A binder for this site on an N-acetyltransferase from Muribaculaceae had to recognise a surface built largely from β-strands, where hydrophobic side chains lay among polar and charged ones. Covering such a surface strips water from both kinds of group, so a close nonpolar fit has to be combined with new partners for the polar atoms that become buried. All structures and binding outcomes described here were computed, and none was measured.

The target sequence was: MMVQKQVWHRRTRYLIVTQNAATVQLELYKEPQDPDGVTAFICCLWVNEEERKHGHAGRLLDRAEEIAAREGHKRVHLEWCSLDSPQWVLEWYLRRGYEEQEFGHNSSLLVKELNQIK

The starting minibinder, of 86 residues, was: SENDDEELTLAQFIYLLFQLFGNFNPEEGVKVFEKLLGRKVDEDEAEEIFSDIQKKIIEVFKSNPKGKVPISELIKVMEEVLKKFA

Predicted starting complex, target first:
Amino acid sequence: MMVQKQVWHRRTRYLIVTQNAATVQLELYKEPQDPDGVTAFICCLWVNEEERKHGHAGRLLDRAEEIAAREGHKRVHLEWCSLDSPQWVLEWYLRRGYEEQEFGHNSSLLVKELNQIK
Amino acid sequence: SENDDEELTLAQFIYLLFQLFGNFNPEEGVKVFEKLLGRKVDEDEAEEIFSDIQKKIIEVFKSNPKGKVPISELIKVMEEVLKKFA
């Protein structure tokens, strides 16, 4: 699994790649983004159709969540879009500890509290 | 040991980009794009150009069932993005 870090003046982006089979992007903002206060955002999750059964999506999310936690973020957000993604994907996020923070007509902003070890 | 049209996976291509930019930073991105475009480029535009290149490269890999793309095709895609900013 390869991680490429890109440091920009308002955000840091991590591109996380499992060779050619899957990718996800993590964005860490220096300032909370209005109106929802997002500071860590996971986006662009994609798994090659032929590789879906190999757990790539879960490993990518775990890695992105791990990076966000190590960089001091207490929570991470992602968006689920009903126009682009089937219901079972939303259910999969919920089983991984995500909760709905905002509900729109065609999308939901999901949040997961990162932690959690004292 | 092979010709210029060697095929790369997404990870191999990202590794080559990382080699070219090191730990990518806005100052190096600005200089590269100013040279390529022949004009001033600020850090926000450099971020936009790089992000568009990354997006288009990933889209090429998404559309390729073999998961490997010739270097010449990847270069062509980057050149097409740069033309939009010329």

In the starting model, the binder's first helix lay against target Met2, Gln4, Leu15, Val17 and Gln19, while its third helix reached from target Trp8 and His9, past Arg11 and Arg13, to Trp46. Each mutant was made from, and compared with, the working design, meaning the best design found up to that point.

## Leu10 to Asn, Phe24 to Ile and Ser51 to Glu

Introducing Leu10 to Asn, Phe24 to Ile and Ser51 to Glu into the binder decreased its predicted affinity for the target. In the third helix, Glu51 exchanged the serine's hydrogen bond to target Arg13 for a salt bridge with Arg11, but came close to the like charge of target Glu27. The binder shifted, and its residue 10 moved from target Val17 to Trp46. Repulsion and the loss of a hydrophobic side chain may both have contributed, and the starting design was kept.

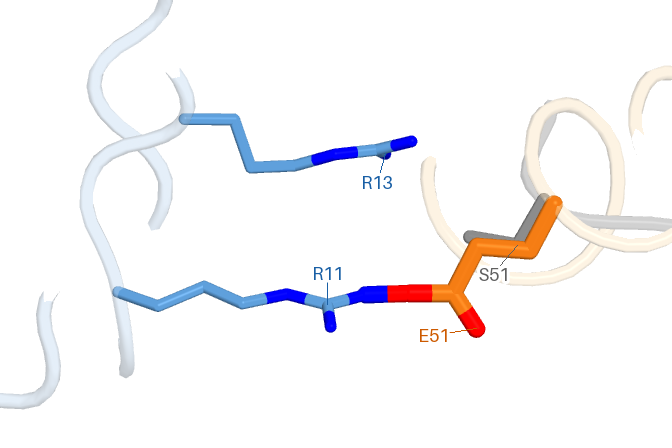
Ser51 to Glu near target Arg11 and Arg13, with the old binder laid onto the new pose, the old side chain in gray, the new one in orange and target residues in blue. Each close-up shows one of several predicted models, with close polar atoms joined by dashes; the text goes by what most predictions agree on, which may be fewer bonds.

## Asn23 to Asp and Phe24 to Ile

Following Asn23 to Asp and Phe24 to Ile, the binder was expected to bind about as tightly as the working design. The loop after the first helix, previously at the fringe of the interface, now set Asp23 against target Lys5. Binder Ile24 formed backbone hydrogen bonds with target Lys5 and Val7 and met Gln6 and Trp8. The contacts did not explain why no gain followed, and neither substitution was adopted.

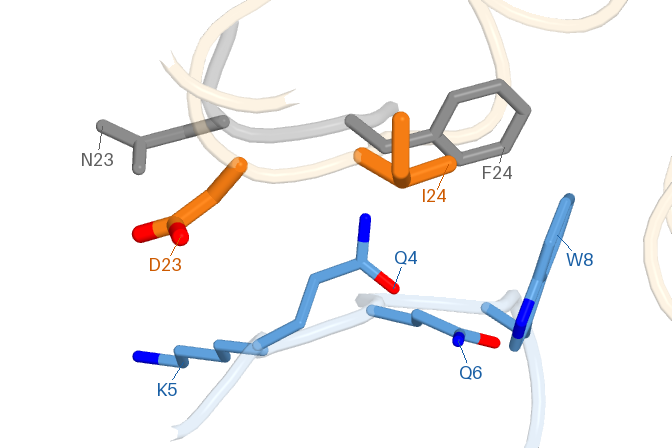
Phe24 to Ile and Asn23 to Asp, with target Gln4, Lys5, Gln6 and Trp8.

## Tyr15 to Val and Gln54 to Arg

With Tyr15 to Val and Gln54 to Arg, computed binding came out far weaker than for the working design. Binder Tyr15 had rested on target Met2, and Gln54 had hydrogen-bonded to target Gln6 and Gln25. The mutant could not be placed reliably on the target and was discarded. An arginine near target Arg13 might have been repelled, but there were no dependable new contacts to confirm this.

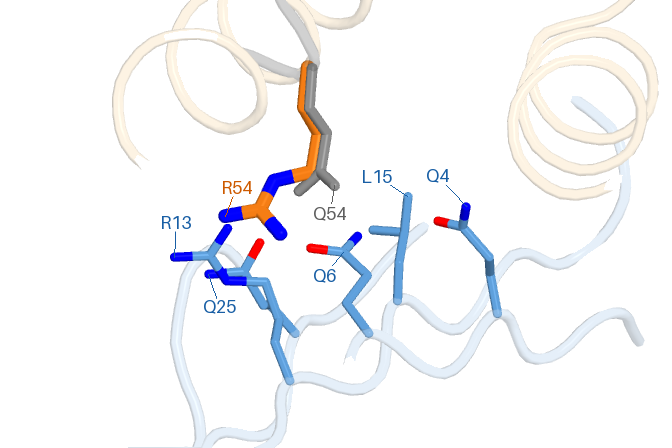
Gln54 to Arg, laid onto the earlier design's pose, with target Gln6, Arg13, Leu15 and Gln25.

## Glu43 to Tyr and Gly67 to Leu

After Glu43 to Tyr and Gly67 to Leu, the binder was predicted to bind much as before. Tyr43, in the third helix, settled against target His9, and the loop residue Leu67 reached target Asn48, whereas the original residues had only grazed the target. Extra contact at these margins apparently offered little, and the working design stood.

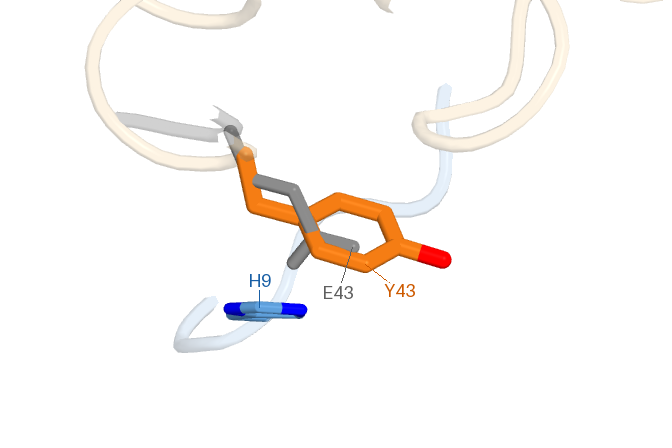
Glu43 to Tyr beside target His9.

## Asn23 to Asp, Asn25 to Thr and Pro26 to Gly

Introducing Asn23 to Asp, Asn25 to Thr and Pro26 to Gly increased the binder's predicted affinity. Pro26, at the start of the second helix, had leaned on target Trp8, whereas Gly26 made a backbone hydrogen bond with target Val7. Binder Phe24 paired its backbone with target Lys5 and Val7, Asp23 bonded to the backbone of that lysine, and Thr25 remained peripheral. Proline lacks an amide hydrogen and restricts the chain, so its removal plausibly helped the loop align with the target strand, although this was not isolated. All three substitutions entered the working design.

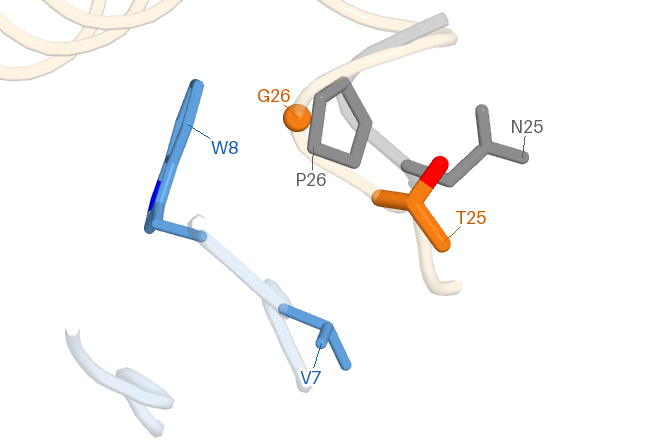
Pro26 to Gly and Asn25 to Thr, with target Val7 and Trp8.

## Phe24 to Ile and Ser51 to Asp

Following Phe24 to Ile and Ser51 to Asp, the binder was expected to bind less tightly. Asp51 replaced a hydrogen bond to target Arg13 with salt bridges to Arg11 and Arg13. However, Ile24 lost the ring's contacts with target Gln6 and Trp8, and the loop's hydrogen bonds to target Lys5 disappeared. The damage to the loop probably outweighed any electrostatic gain, and the pair was set aside.

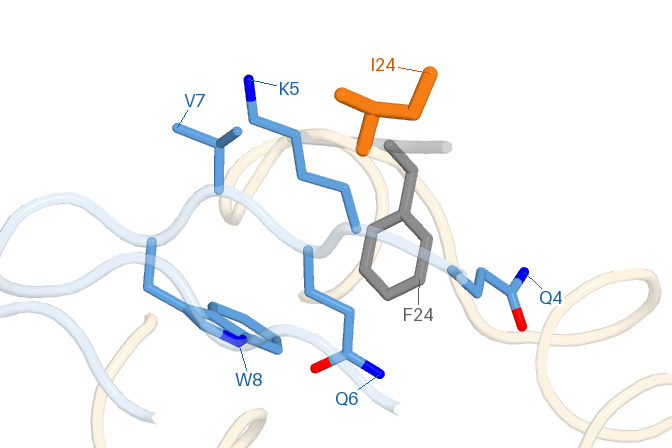
Phe24 to Ile along target residues Gln4 through Trp8.

## Phe24 to Arg and Gln54 to Ala

With Phe24 to Arg and Gln54 to Ala, modelled binding came out far weaker. The substitutions removed both the aromatic ring lying on target Gln6 and Trp8 and the amide bonded to target Gln25. No trustworthy pose emerged, so it could only be inferred that weakening separate parts of the interface together was too costly. The working design was retained.

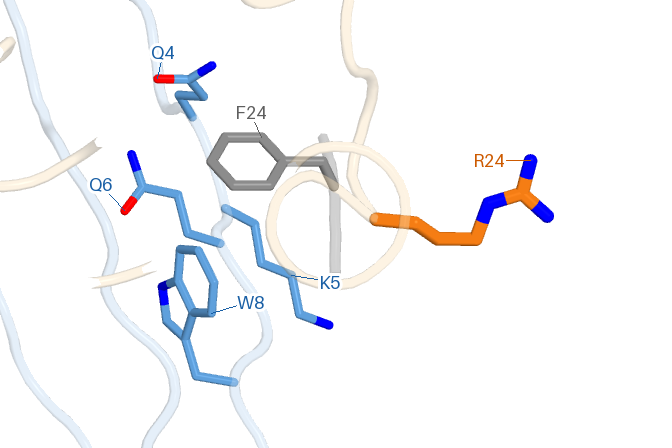
Phe24 to Arg, with target Gln4, Lys5, Gln6 and Trp8.

## Ile14 to Trp and Gly26 to Tyr

After Ile14 to Trp and Gly26 to Tyr, the binder was predicted to bind more loosely. In the first helix, Trp14 kept contact with target Val17 but left Leu15 for Thr23. Binder Tyr26 preserved the backbone bond to target Val7 and met Trp8, while binder Glu43 lost its hold on target Trp8 and His9. Either large ring may have crowded its surroundings, and neither was kept.

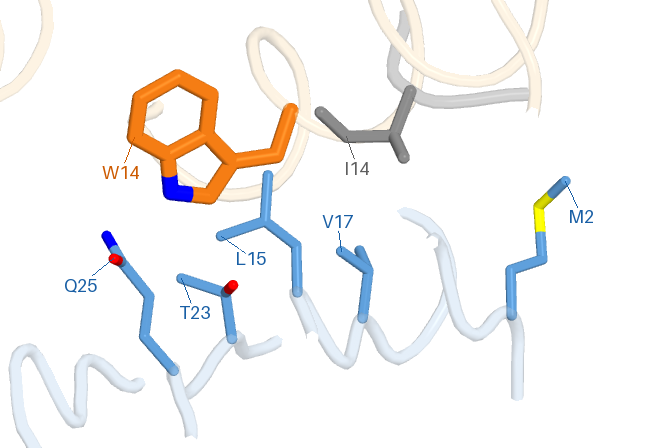
Ile14 to Trp among target Leu15, Val17, Thr23 and Gln25.

## Ile14 to Val, Pro65 to Ala and Lys66 to Glu

Introducing Ile14 to Val, Pro65 to Ala and Lys66 to Glu left predicted affinity essentially unchanged. The shorter Val14 still touched target Val17 but no longer Leu15, and the loop residues Ala65 and Glu66 gained only glancing contact around target Glu50. A slightly smaller side chain at position 14 thus seemed tolerable, but the mutant was not carried forward.

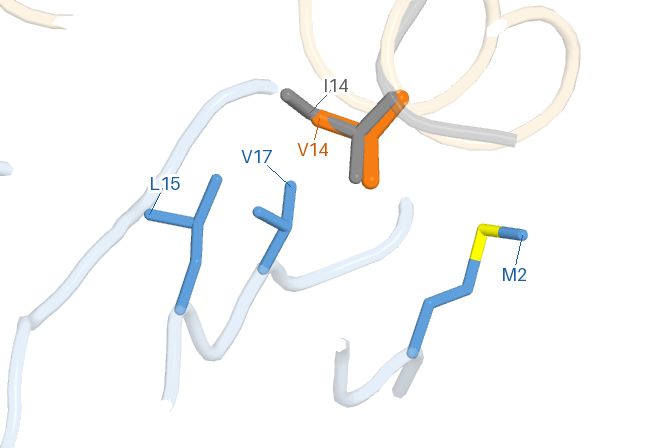
Ile14 to Val, with target Met2, Leu15 and Val17.

## Phe18 to Ile and Gln54 to Glu

Following Phe18 to Ile and Gln54 to Glu, the binder was expected to bind more tightly. In the first helix, Ile18 retained the phenylalanine's contact with target Gln4 and added Met2. Binder Glu54 traded a hydrogen bond to target Gln25 for a salt bridge with Arg13, which ceased to bond to binder Ser51. A better aliphatic fit, complementary charge or both could have accounted for the gain, and this mutant became the working design.

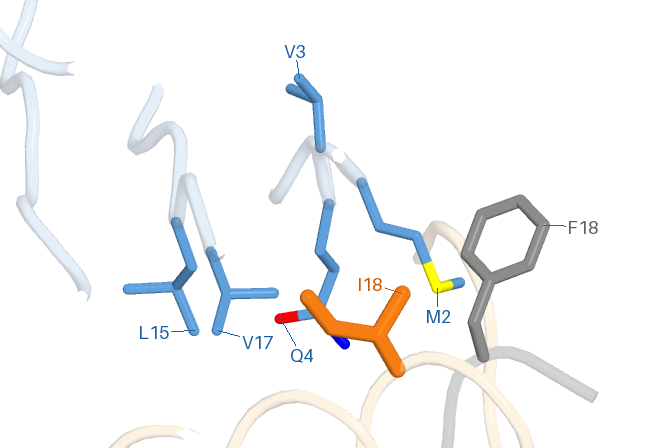
Phe18 to Ile, with target Met2, Gln4, Leu15 and Val17.

## Leu17 to Arg and Glu54 to Arg

With Leu17 to Arg and Glu54 to Arg, computed binding came out weaker than for the working design. Binder residue 17 only brushed target Gln4 in either form. Arg54 hydrogen-bonded to target Gln25 but forfeited the salt bridge with target Arg13. Reversing the charge beside that arginine seemed the likelier cause, in keeping with the earlier Arg54 mutant, and both substitutions were dropped.

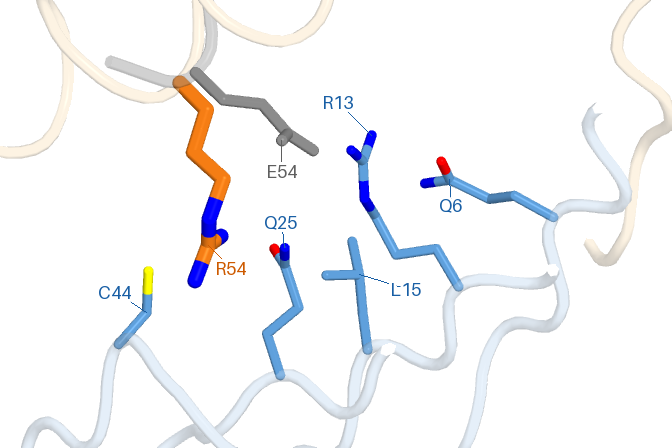
Glu54 to Arg, with target Gln6, Arg13, Gln25 and Cys44.

## Ile14 to His

After Ile14 to His, the binder was predicted to bind more tightly. Isoleucine had lain against target Leu15 and Val17, while histidine lay against Leu15 and Thr23 and hydrogen-bonded to the threonine. Binder Ile18 took over the contact with target Val17. The gain belonged to this single substitution, probably because a compact imidazole could both cover nonpolar surface and satisfy a polar neighbour. His14 was carried forward.

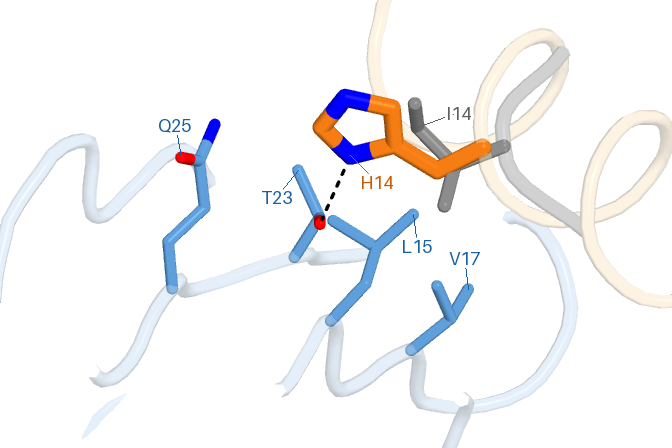
Ile14 to His among target Leu15, Val17, Thr23 and Gln25.

## His14 to Met, Ile18 to Arg and Phe24 to Ile

Introducing His14 to Met, Ile18 to Arg and Phe24 to Ile greatly decreased predicted affinity. Met14 lost the hydrogen bond to target Thr23, and Arg18 bonded to the backbone of target Val3 instead of covering Met2, Gln4 and Val17. Binder Ile24 held only target Val7 and Trp8, and the whole binder shifted. A charge on a largely nonpolar patch may have compounded the other losses, and the mutant was discarded.

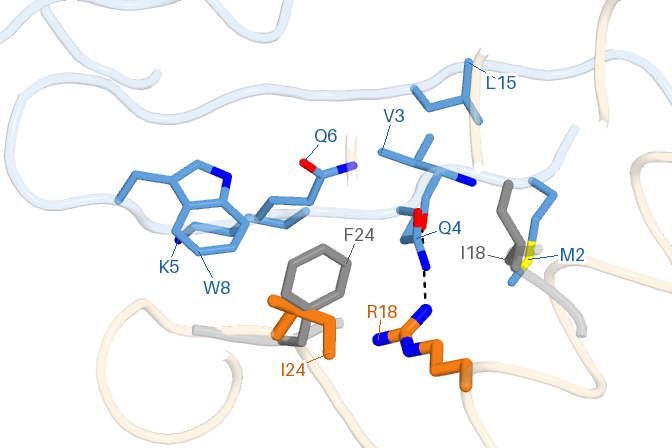
Phe24 to Ile and Ile18 to Arg, with target Met2 through Gln6, Trp8 and Leu15.

## Tyr15 to Ala and Ser51 to Asp

Following Tyr15 to Ala and Ser51 to Asp, the binder was expected to bind more tightly. Ala15 scarcely reached target Met2 and Val17, which the tyrosine had covered. Asp51 replaced a hydrogen bond to target Arg11 with salt bridges to Arg11 and Arg13, although binder Glu54 lost its own bridge. Charge pairing offered the readier explanation, but a benefit from trimming the tyrosine could not be excluded. Both substitutions joined the working design.

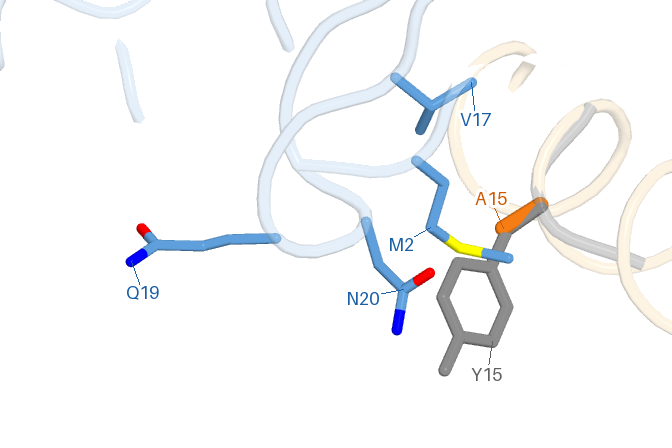
Tyr15 to Ala, with target Met2, Val17, Gln19 and Asn20.

## Phe24 to Ile

With Phe24 to Ile alone, modelled binding came out weaker. The backbone bonds to target Lys5 and Val7 survived, as did contact with Gln4, but isoleucine no longer reached target Gln6 or Trp8. This suggested that the broad ring contributed something beyond backbone pairing, and Phe24 was retained. Isoleucine had been tolerated only in the starting design alongside Asp23, when the phenylalanine it replaced was hardly engaged.

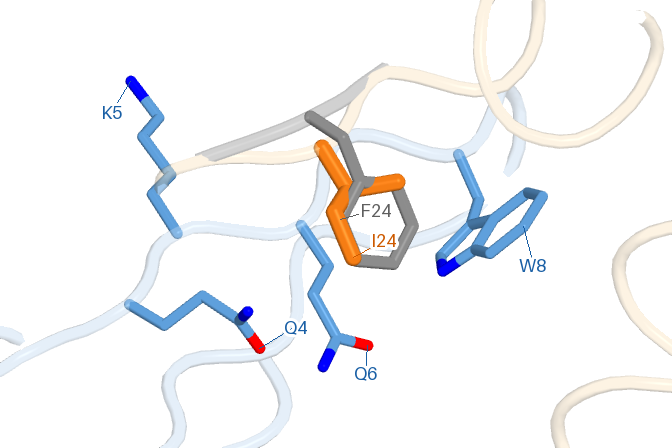
Phe24 to Ile beside target Gln4, Lys5, Gln6 and Trp8.

## Val32 to Ile and Lys76 to Glu

After Val32 to Ile and Lys76 to Glu, the binder was predicted to bind about as before. These positions, in its second and fourth helices, made no lasting contact with the target in either form, which presumably explained the result. The working design was unchanged.

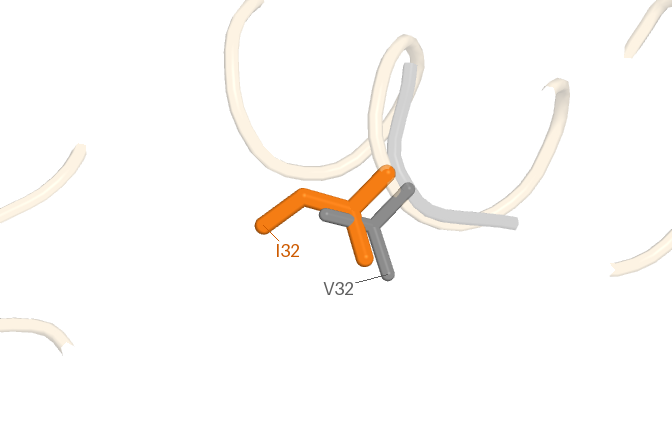
Val32 to Ile, with no target residue near enough to be drawn.

## Phe24 to Ile and Glu80 to Asp

Introducing Phe24 to Ile and Glu80 to Asp decreased the binder's predicted affinity. Residue 80, in the fourth helix, stayed out of the interface. Ile24 kept its backbone bonds and its contacts with target Gln4 and Gln6 but lost Trp8, and binder Phe50 parted from target Arg13. Given the single mutant, removal of the ring was the probable cause, and neither substitution was adopted.

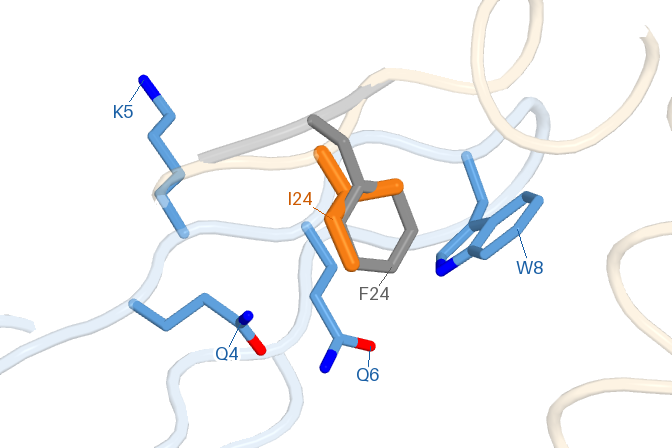
Phe24 to Ile, with target Gln4, Lys5, Gln6 and Trp8.

## The resulting design

The best design overall, predicted to bind far better than the start, carried Ile14 to His, Tyr15 to Ala, Phe18 to Ile, Asn23 to Asp, Asn25 to Thr, Pro26 to Gly, Ser51 to Asp and Gln54 to Glu.

Its sequence was: SENDDEELTLAQFHALLIQLFGDFTGEEGVKVFEKLLGRKVDEDEAEEIFDDIEKKIIEVFKSNPKGKVPISELIKVMEEVLKKFA

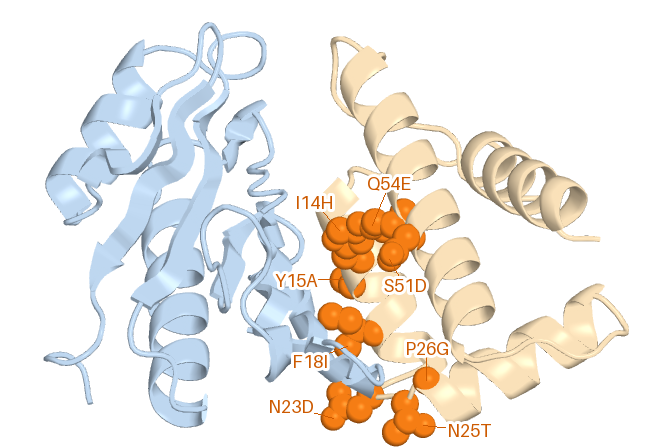
The whole final complex, with the target in pale blue, the binder in pale orange and side chains that differ from the start as orange spheres.

The predictions favoured a binder loop that paired its backbone with target Lys5 and Val7, with Asp23 and Gly26 flanking an aromatic Phe24 spread across target Gln4, Gln6 and Trp8. In the first helix they favoured a compact hydrogen-bonding ring at position 14, facing target Thr23, and an aliphatic residue at 18 over target Met2, Leu15 and Val17, while alanine sufficed at 15. In the third helix they favoured acidic side chains, with Asp44, Glu47 and Asp51 meeting the basic patch of target Arg10, Arg11 and Arg13, and Glu54 bonding to target Gln25.

Only the preferences for His14 and Phe24 were isolated by single substitutions, and the rest were inferred from combinations and modelled contacts. Within that limit, the predictions gave little reward for peripheral changes, and argued against removing the ring at binder position 24, placing large aromatics at 14 and 26 together, or putting arginine at 18 or 54.